Client: How does a nanobody grip a surface crowded with negative charge? My target is a dsDNA-mimic protein from Marinobacteraceae.

Target sequence: MQVRFTAKPEHQEAWKTILNGLCEDFESGMAFQDRMLEHFGEEVDACLEELLESWGTEVFYVETWEQEGNRFLFEIPATSDWEDLVEDLKKLFLLCPVSDLVIEFIPDGDE

Starting nanobody: QVQLVESGGGLVQPGRSLRLSCAASGYPLSNYSTAWYRQAPGKQRELVASIGRYGRIKYADSVKGRFTISRDNGKNTVYLQMNSLKPEDTAVYYCNVWFGTYWGQGTQVTVSS

A model of the two together, with the target as the first chain:
Amino acid sequence: MQVRFTAKPEHQEAWKTILNGLCEDFESGMAFQDRMLEHFGEEVDACLEELLESWGTEVFYVETWEQEGNRFLFEIPATSDWEDLVEDLKKLFLLCPVSDLVIEFIPDGDE
Amino acid sequence: QVQLVESGGGLVQPGRSLRLSCAASGYPLSNYSTAWYRQAPGKQRELVASIGRYGRIKYADSVKGRFTISRDNGKNTVYLQMNSLKPEDTAVYYCNVWFGTYWGQGTQVTVSS
């Protein structure tokens, strides 16, 4: 799945740190949740906690990510339940908030 | 970095109680989701109980009303109170932190006549 959004200017470095950690250092997974709490607050963190309980940590294995100014693009694994996952992810990102949010299932053949 | 030590397992008769403890070092448990899993011989590891960062508690259907998960932040320890134990509760019990990421060594619980 591909995720794209525009971040607020004040959140640009936060998102860079978060996505880099999810891509390169996912073994430090608790740090991801702590960074989300630190930068976006308790409402975002509570939503994230529920998402992790429902989907596990694997949905946040960022395969690749790119940044152009305040625009972010990243790819995460997809599952057969991707439609429900998309709705739960939208709930999370809109609370941060981000703008111009697009989450797409990108078919790449059989998994 | 993260170290988890389970204790409190043993051999008990059906209908008796045990309390398992999971002590953590290297970070505070109160900030992270913590869970008890169990694995019986020849079976997959299954969730028994979890307690989230914000105190949300979940139980497997097979243990609801008999087991209680709790957390003592002052001792950095999570507990599993197991009442009305049955032979089917026999398993190795594992402490887990953060959705399957960090695991203890396990403690054996055997419920037998």

Consultant: The site is mostly helical and rich in glutamate and aspartate. Burying those carboxylates strips away their water, so a binder must offer them other partners. Every structure here is a model of the complex, and every outcome is a prediction rather than a measurement. Numbering is sequential along each chain, with no antibody scheme. Each trial is compared with the incumbent, the best design so far.

Client: Is binding gained or reduced with S33W, in CDR1?

Consultant: Gained, by a large predicted margin. The starting design has no reliable docked arrangement, whereas the new Trp33 lies against the target's Glu49 and Glu53 and hydrogen-bonds to Glu53. An indole can cover the carbon stems of glutamates while donating to a carboxylate, which probably anchors the complex. This becomes the incumbent.

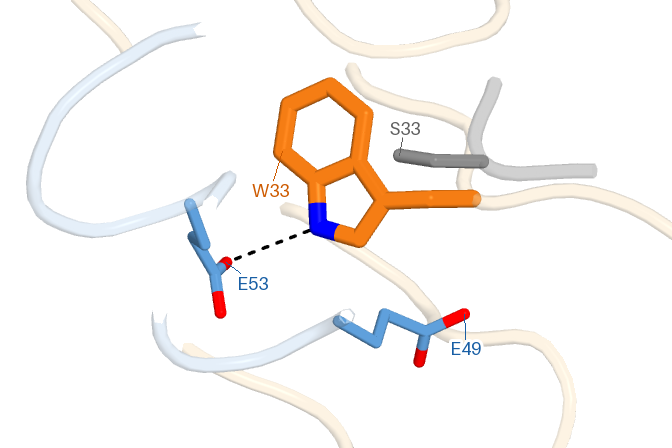
S33W beside target Glu49 and Glu53, with the old side chain gray, the new one orange and target residues blue. Dashes in these pictures mark polar contacts in a single prediction; the text goes by what most predictions agree on, which may be fewer bonds.

Client: Does the nanobody bind better with S50K, in CDR2?

Consultant: No, it is predicted to bind far worse. Ser50 hydrogen-bonds to the target's Glu53, and lysine makes a salt bridge there instead. But the binder's Lys58 stops packing against that glutamate, and its Trp98 leaves target Gln33 and Leu52. The longer chain may crowd a well-attended spot.

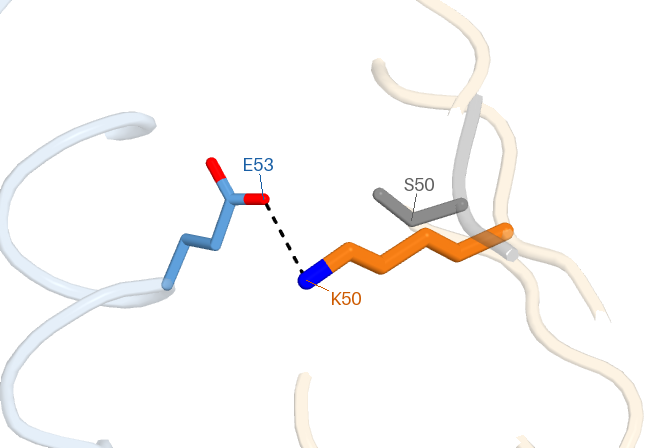
S50K with target Glu53.

Client: What happens to binding if we go with K58Y, also in CDR2?

Consultant: Nothing really; the prediction is roughly unchanged. Tyrosine gives up Lys58's packing and salt bridge with target Glu53, and the binder's Ser50 loses its hydrogen bond. However, the binder's Arg56 switches its salt bridge from target Glu50 to Glu53, which may compensate. Lys58 stays.

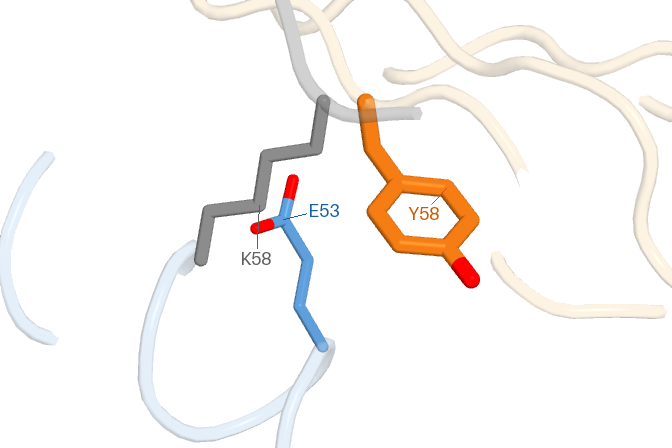
K58Y with target Glu53.

Client: Suppose S50A were present. Would this become a poorer binder?

Consultant: Yes, a poorer one in the model. Alanine cannot hydrogen-bond and only grazes target Glu53, and the binder's Lys58 also loses its salt bridge there. With lysine failing too, position 50 seems to suit a small polar side chain.

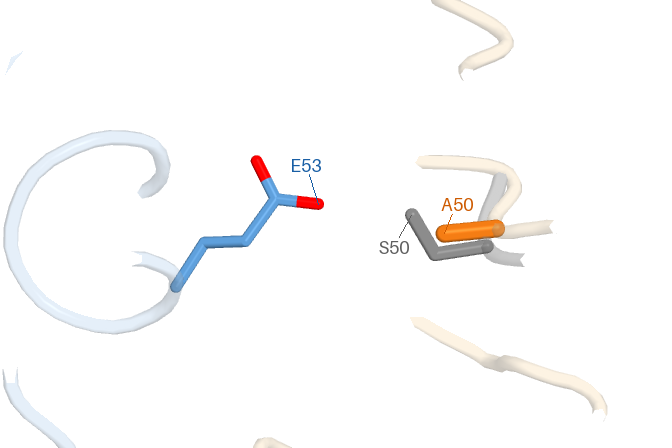
S50A with target Glu53.

Client: Where does Y32H, in CDR1, land relative to the incumbent?

Consultant: Far below it in predicted binding. Tyr32 rests on the target's Met30 and Asp34 and hydrogen-bonds to Asp34. Histidine keeps only Met30, and the binder's Trp98 slips off target Gln33. The shorter ring may leave this part of the interface less well supported.

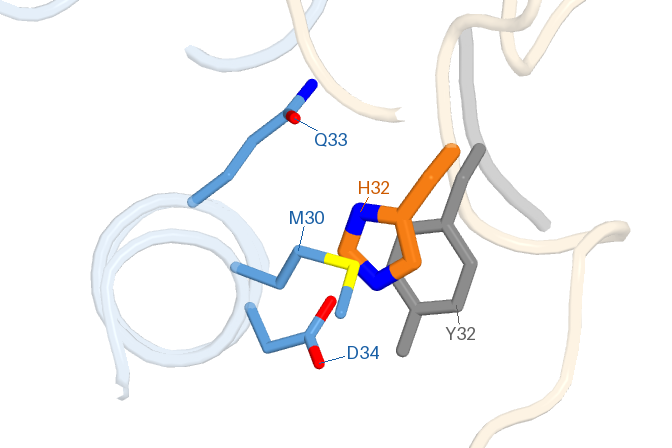
Y32H among target Met30, Gln33 and Asp34.

Client: Is binding gained or reduced with Y32F, Y54R and F99R together?

Consultant: Greatly reduced, by prediction, with no dependable placement left. In the incumbent, Tyr32 bonds to target Asp34, and Tyr54 in CDR2 lies along target Glu42, Asp45 and Ala46. Phe99 in CDR3 covers target Glu49, Leu52, Glu53 and Thr57. Added positive charge apparently cannot replace these fits, though no single edit can be blamed.

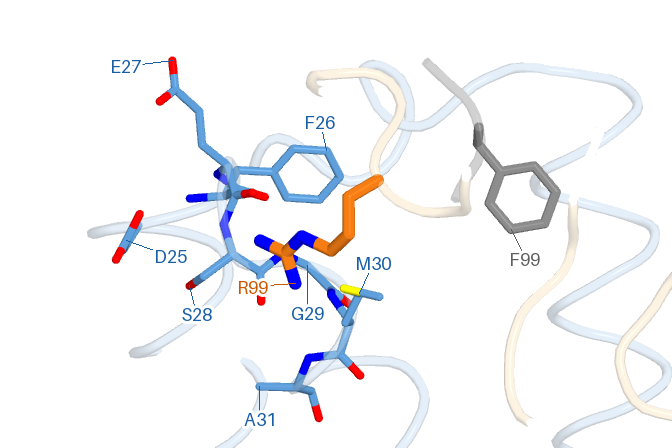
F99R, with the variant laid onto the earlier design's pose, near target residues Asp25 through Ala31.

Client: Does it bind better with W98T, in CDR3?

Consultant: No, worse, according to the model. Trp98 spans the target's Gly29, Met30, Gln33, Leu52 and Thr57, with a hydrogen bond to Gln33. Threonine reaches only Gly29 and Met30, so it seems to surrender surface without adding anything in return.

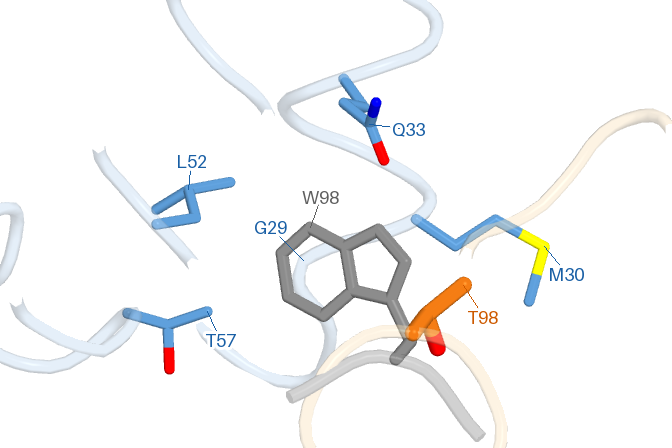
W98T with target Gly29, Met30, Gln33, Leu52 and Thr57.

Client: What happens if we go with R56Y, in CDR2?

Consultant: Predicted binding stays about the same. Arg56 packs against target Glu50 and forms a salt bridge with it, while tyrosine makes no lasting contact. That pair probably contributes little, as is common when water competes for both charges. The incumbent stands.

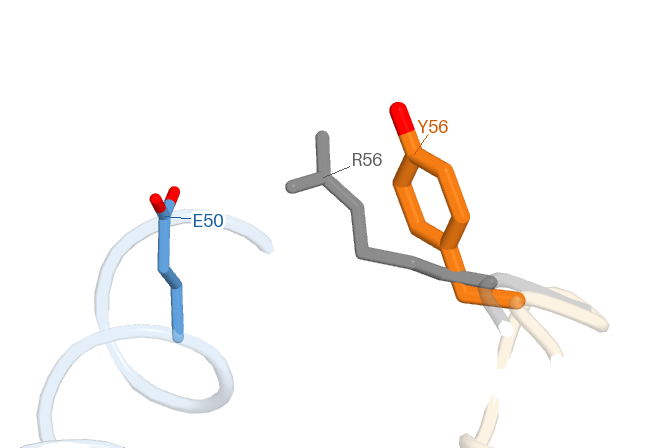
R56Y with target Glu50.

Client: Suppose Y54F were present. Would that make a poorer binder?

Consultant: Yes, a much poorer one is expected. Tyr54 hydrogen-bonds to target Asp45, and phenylalanine lacks the hydroxyl to do so. The ring keeps target Glu42 but trades Asp45 and Ala46 for Leu37, while the binder's Trp98 loses target Gln33. The hydroxyl likely holds the ring in place while satisfying a carboxylate.

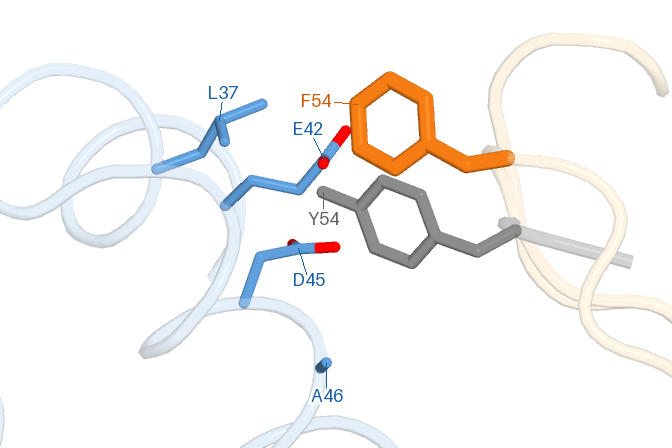
Y54F among target Leu37, Glu42, Asp45 and Ala46.

Client: Where does R53Y, in CDR2, land against the incumbent?

Consultant: Far below it; the prediction no longer settles on a complex. The binder's Arg53 bridges the target's Asp34 and Asp45, leans on Gln33 and makes a backbone hydrogen bond with Glu49. Neutral tyrosine cannot pair with two carboxylates that way, so this charge looks central to the fit.

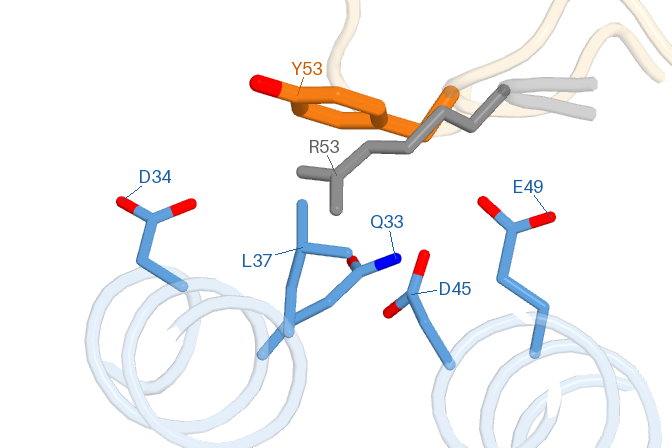
R53Y among target Gln33, Asp34, Leu37, Asp45 and Glu49.

Client: Is binding gained or reduced with Y32F, W33Y and T101L?

Consultant: Sharply reduced in the prediction. Phe32 still touches target Met30 and Asp34 but lacks the hydrogen bond. Tyr33 still touches target Glu53, but loses its bond there and its contact with Glu49. In CDR3, Leu101 reaches target Met30, where threonine had no stable contact. The losses presumably outweigh that gain, but the edits cannot be separated.

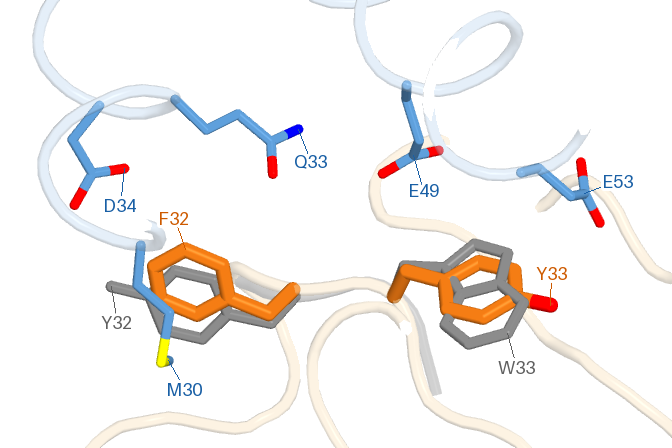
Y32F and W33Y with target Met30, Gln33, Asp34, Glu49 and Glu53.

Client: Does it bind better with Y32P?

Consultant: No, the model has it binding worse. Proline keeps target Met30 but loses Asp34, and the binder's Arg53 loses both its Asp34 salt bridge and its contact with target Gln33. The binder's Leu29 moves onto Met30 and Asp34, suggesting a rearranged loop that only partly makes up the loss.

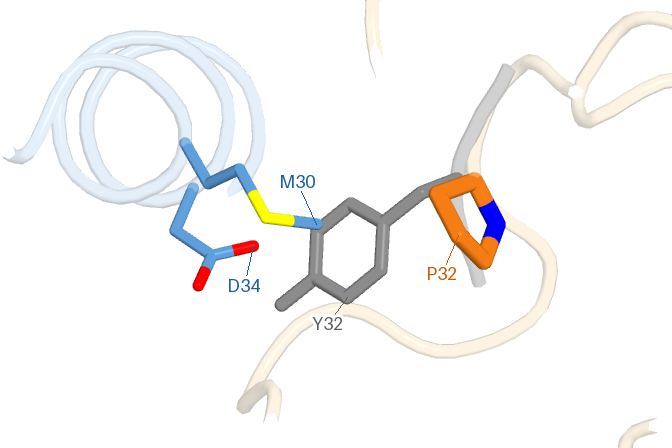
Y32P with target Met30 and Asp34.

Client: What happens to binding with F99Y?

Consultant: It is predicted to get much weaker. Tyrosine gains a hydrogen bond to target Glu49 and keeps Leu52 and Glu53, but leaves Thr57. The binder's Ser50 and Lys58 lose, respectively, a hydrogen bond and packing with target Glu53. Accommodating the hydroxyl may push the neighbouring contacts out of register.

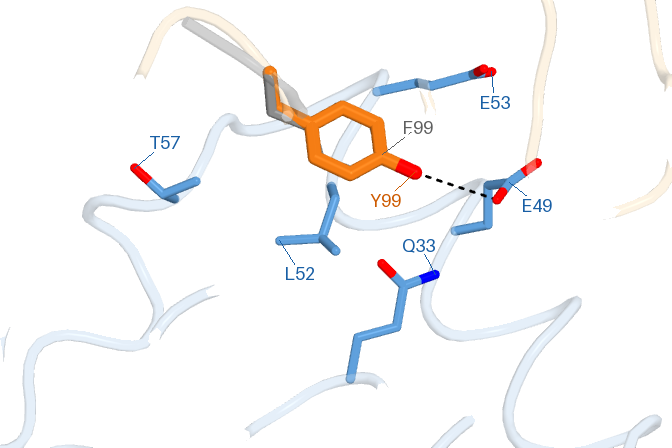
F99Y among target Gln33, Glu49, Leu52, Glu53 and Thr57.

Client: Suppose Y102N, in CDR3, were present. Would the binder be poorer?

Consultant: Yes, poorer by prediction. Tyr102 lies against target Met30, which asparagine hardly reaches. A small amide is probably a weaker cover for methionine than an aromatic ring.

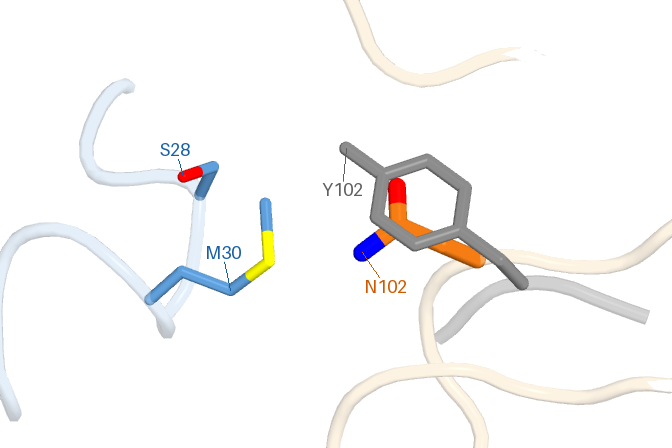
Y102N with target Ser28 and Met30.

Client: Where does F99L land relative to the incumbent?

Consultant: Far below it, with no convincing modelled complex. Leucine is hydrophobic, but lacks the flat face that Phe99 presents to target Glu49, Leu52, Glu53 and Thr57. Taken with tyrosine's result, this suggests the spot needs both the ring's shape and its nonpolar tip.

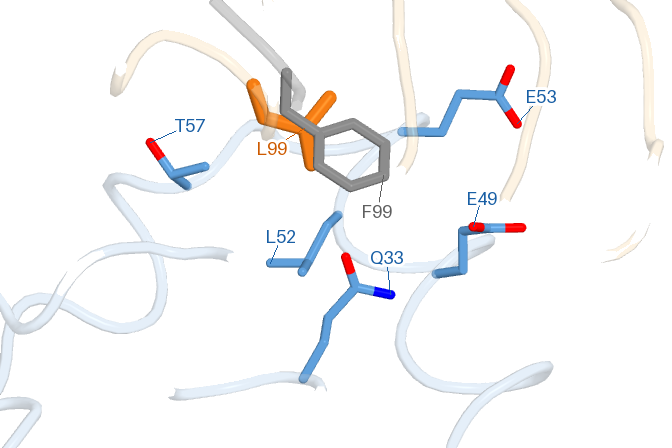
F99L among target Gln33, Glu49, Leu52, Glu53 and Thr57.

Client: Is binding gained or reduced with W98D?

Consultant: Gained, the model predicts. Tryptophan's broad packing and its bond to target Gln33 give way to hydrogen bonds from Asp98 to the backbone of target Gly29 and Met30. These residues begin a helix, where free backbone NH groups welcome a carboxylate. Such capping would explain why aspartate helps where threonine, which only packs, does not. The binder's Phe99 also picks up target Gln33, although its Tyr102 leaves Met30. This is the new incumbent.

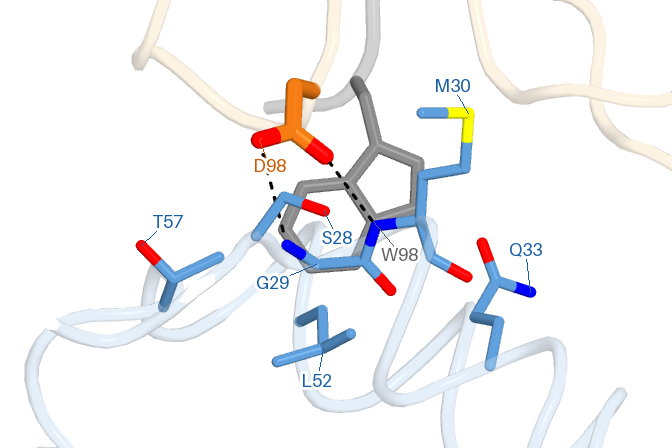
W98D with target Ser28, Gly29, Met30, Gln33, Leu52 and Thr57.

Client: Does it bind better with Y32D, R56Q and T101L added?

Consultant: Yes, better in the prediction. Asp32 keeps target Met30 but drops Asp34. Gln56 gives up the salt bridge to target Glu50 and only brushes Ala46 and Glu49. Leu101 settles against target Glu27 and Ser28, where threonine made no steady contact, and the binder's Asp98 gains a hydrogen bond to Ser28. A snugger CDR3 could explain the gain, but no edit is isolated. Tyr32's bond to Asp34 is evidently dispensable in this setting. All three edits are kept.

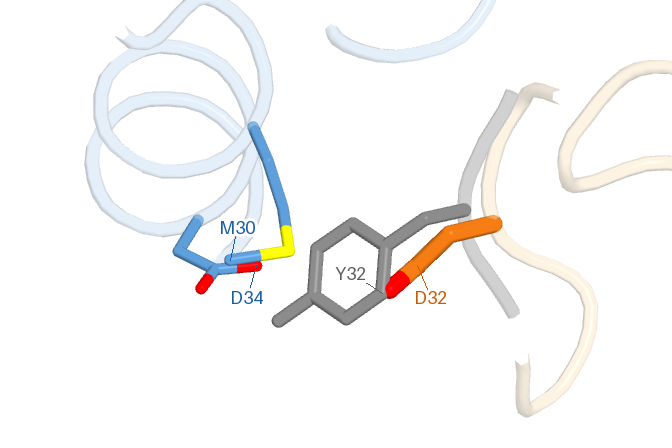
Y32D with target Met30 and Asp34.

Client: Which design is best overall?

Consultant: That one, carrying Y32D, S33W, R56Q, W98D and T101L. Its modelled interface is confident, and its predicted binding is far better than the starting design's.

Final sequence: QVQLVESGGGLVQPGRSLRLSCAASGYPLSNDWTAWYRQAPGKQRELVASIGRYGQIKYADSVKGRFTISRDNGKNTVYLQMNSLKPEDTAVYYCNVDFGLYWGQGTQVTVSS

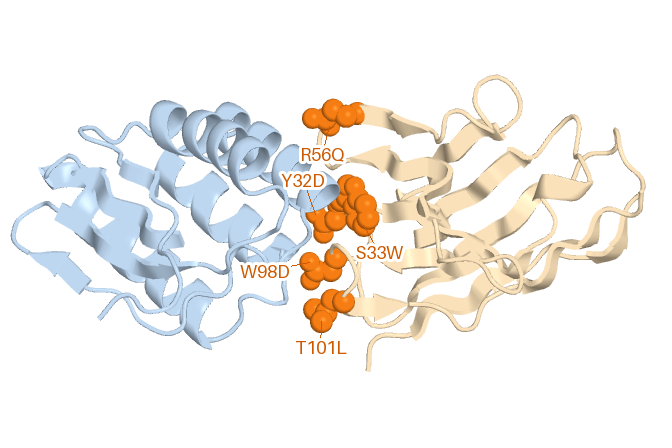
The whole final complex, with the target pale blue, the binder pale orange and side chains that differ from the start as orange spheres.

Client: So what does this target want from a binder?

Consultant: The predictions favor precisely placed partners for its acids. On the binder, that means Arg53 between target Asp34 and Asp45, Tyr54 with its hydroxyl on Asp45, and Trp33 and a small polar Ser50 bonding to Glu53. They also favor Phe99's plain aromatic ring against target Leu52 and the neighbouring glutamates, and Asp98 at the helix start formed by target Gly29 and Met30. Binder positions 56 and 58 look more tolerant, while Asp32 and Leu101 are supported only as part of a combination.

The predictions argue against adding positive charge merely because the target is acidic, and against histidine or proline at binder position 32. Above all, they discourage changing the size or polarity of binder residues 50, 53, 54 and 99, where even a single hydroxyl can matter.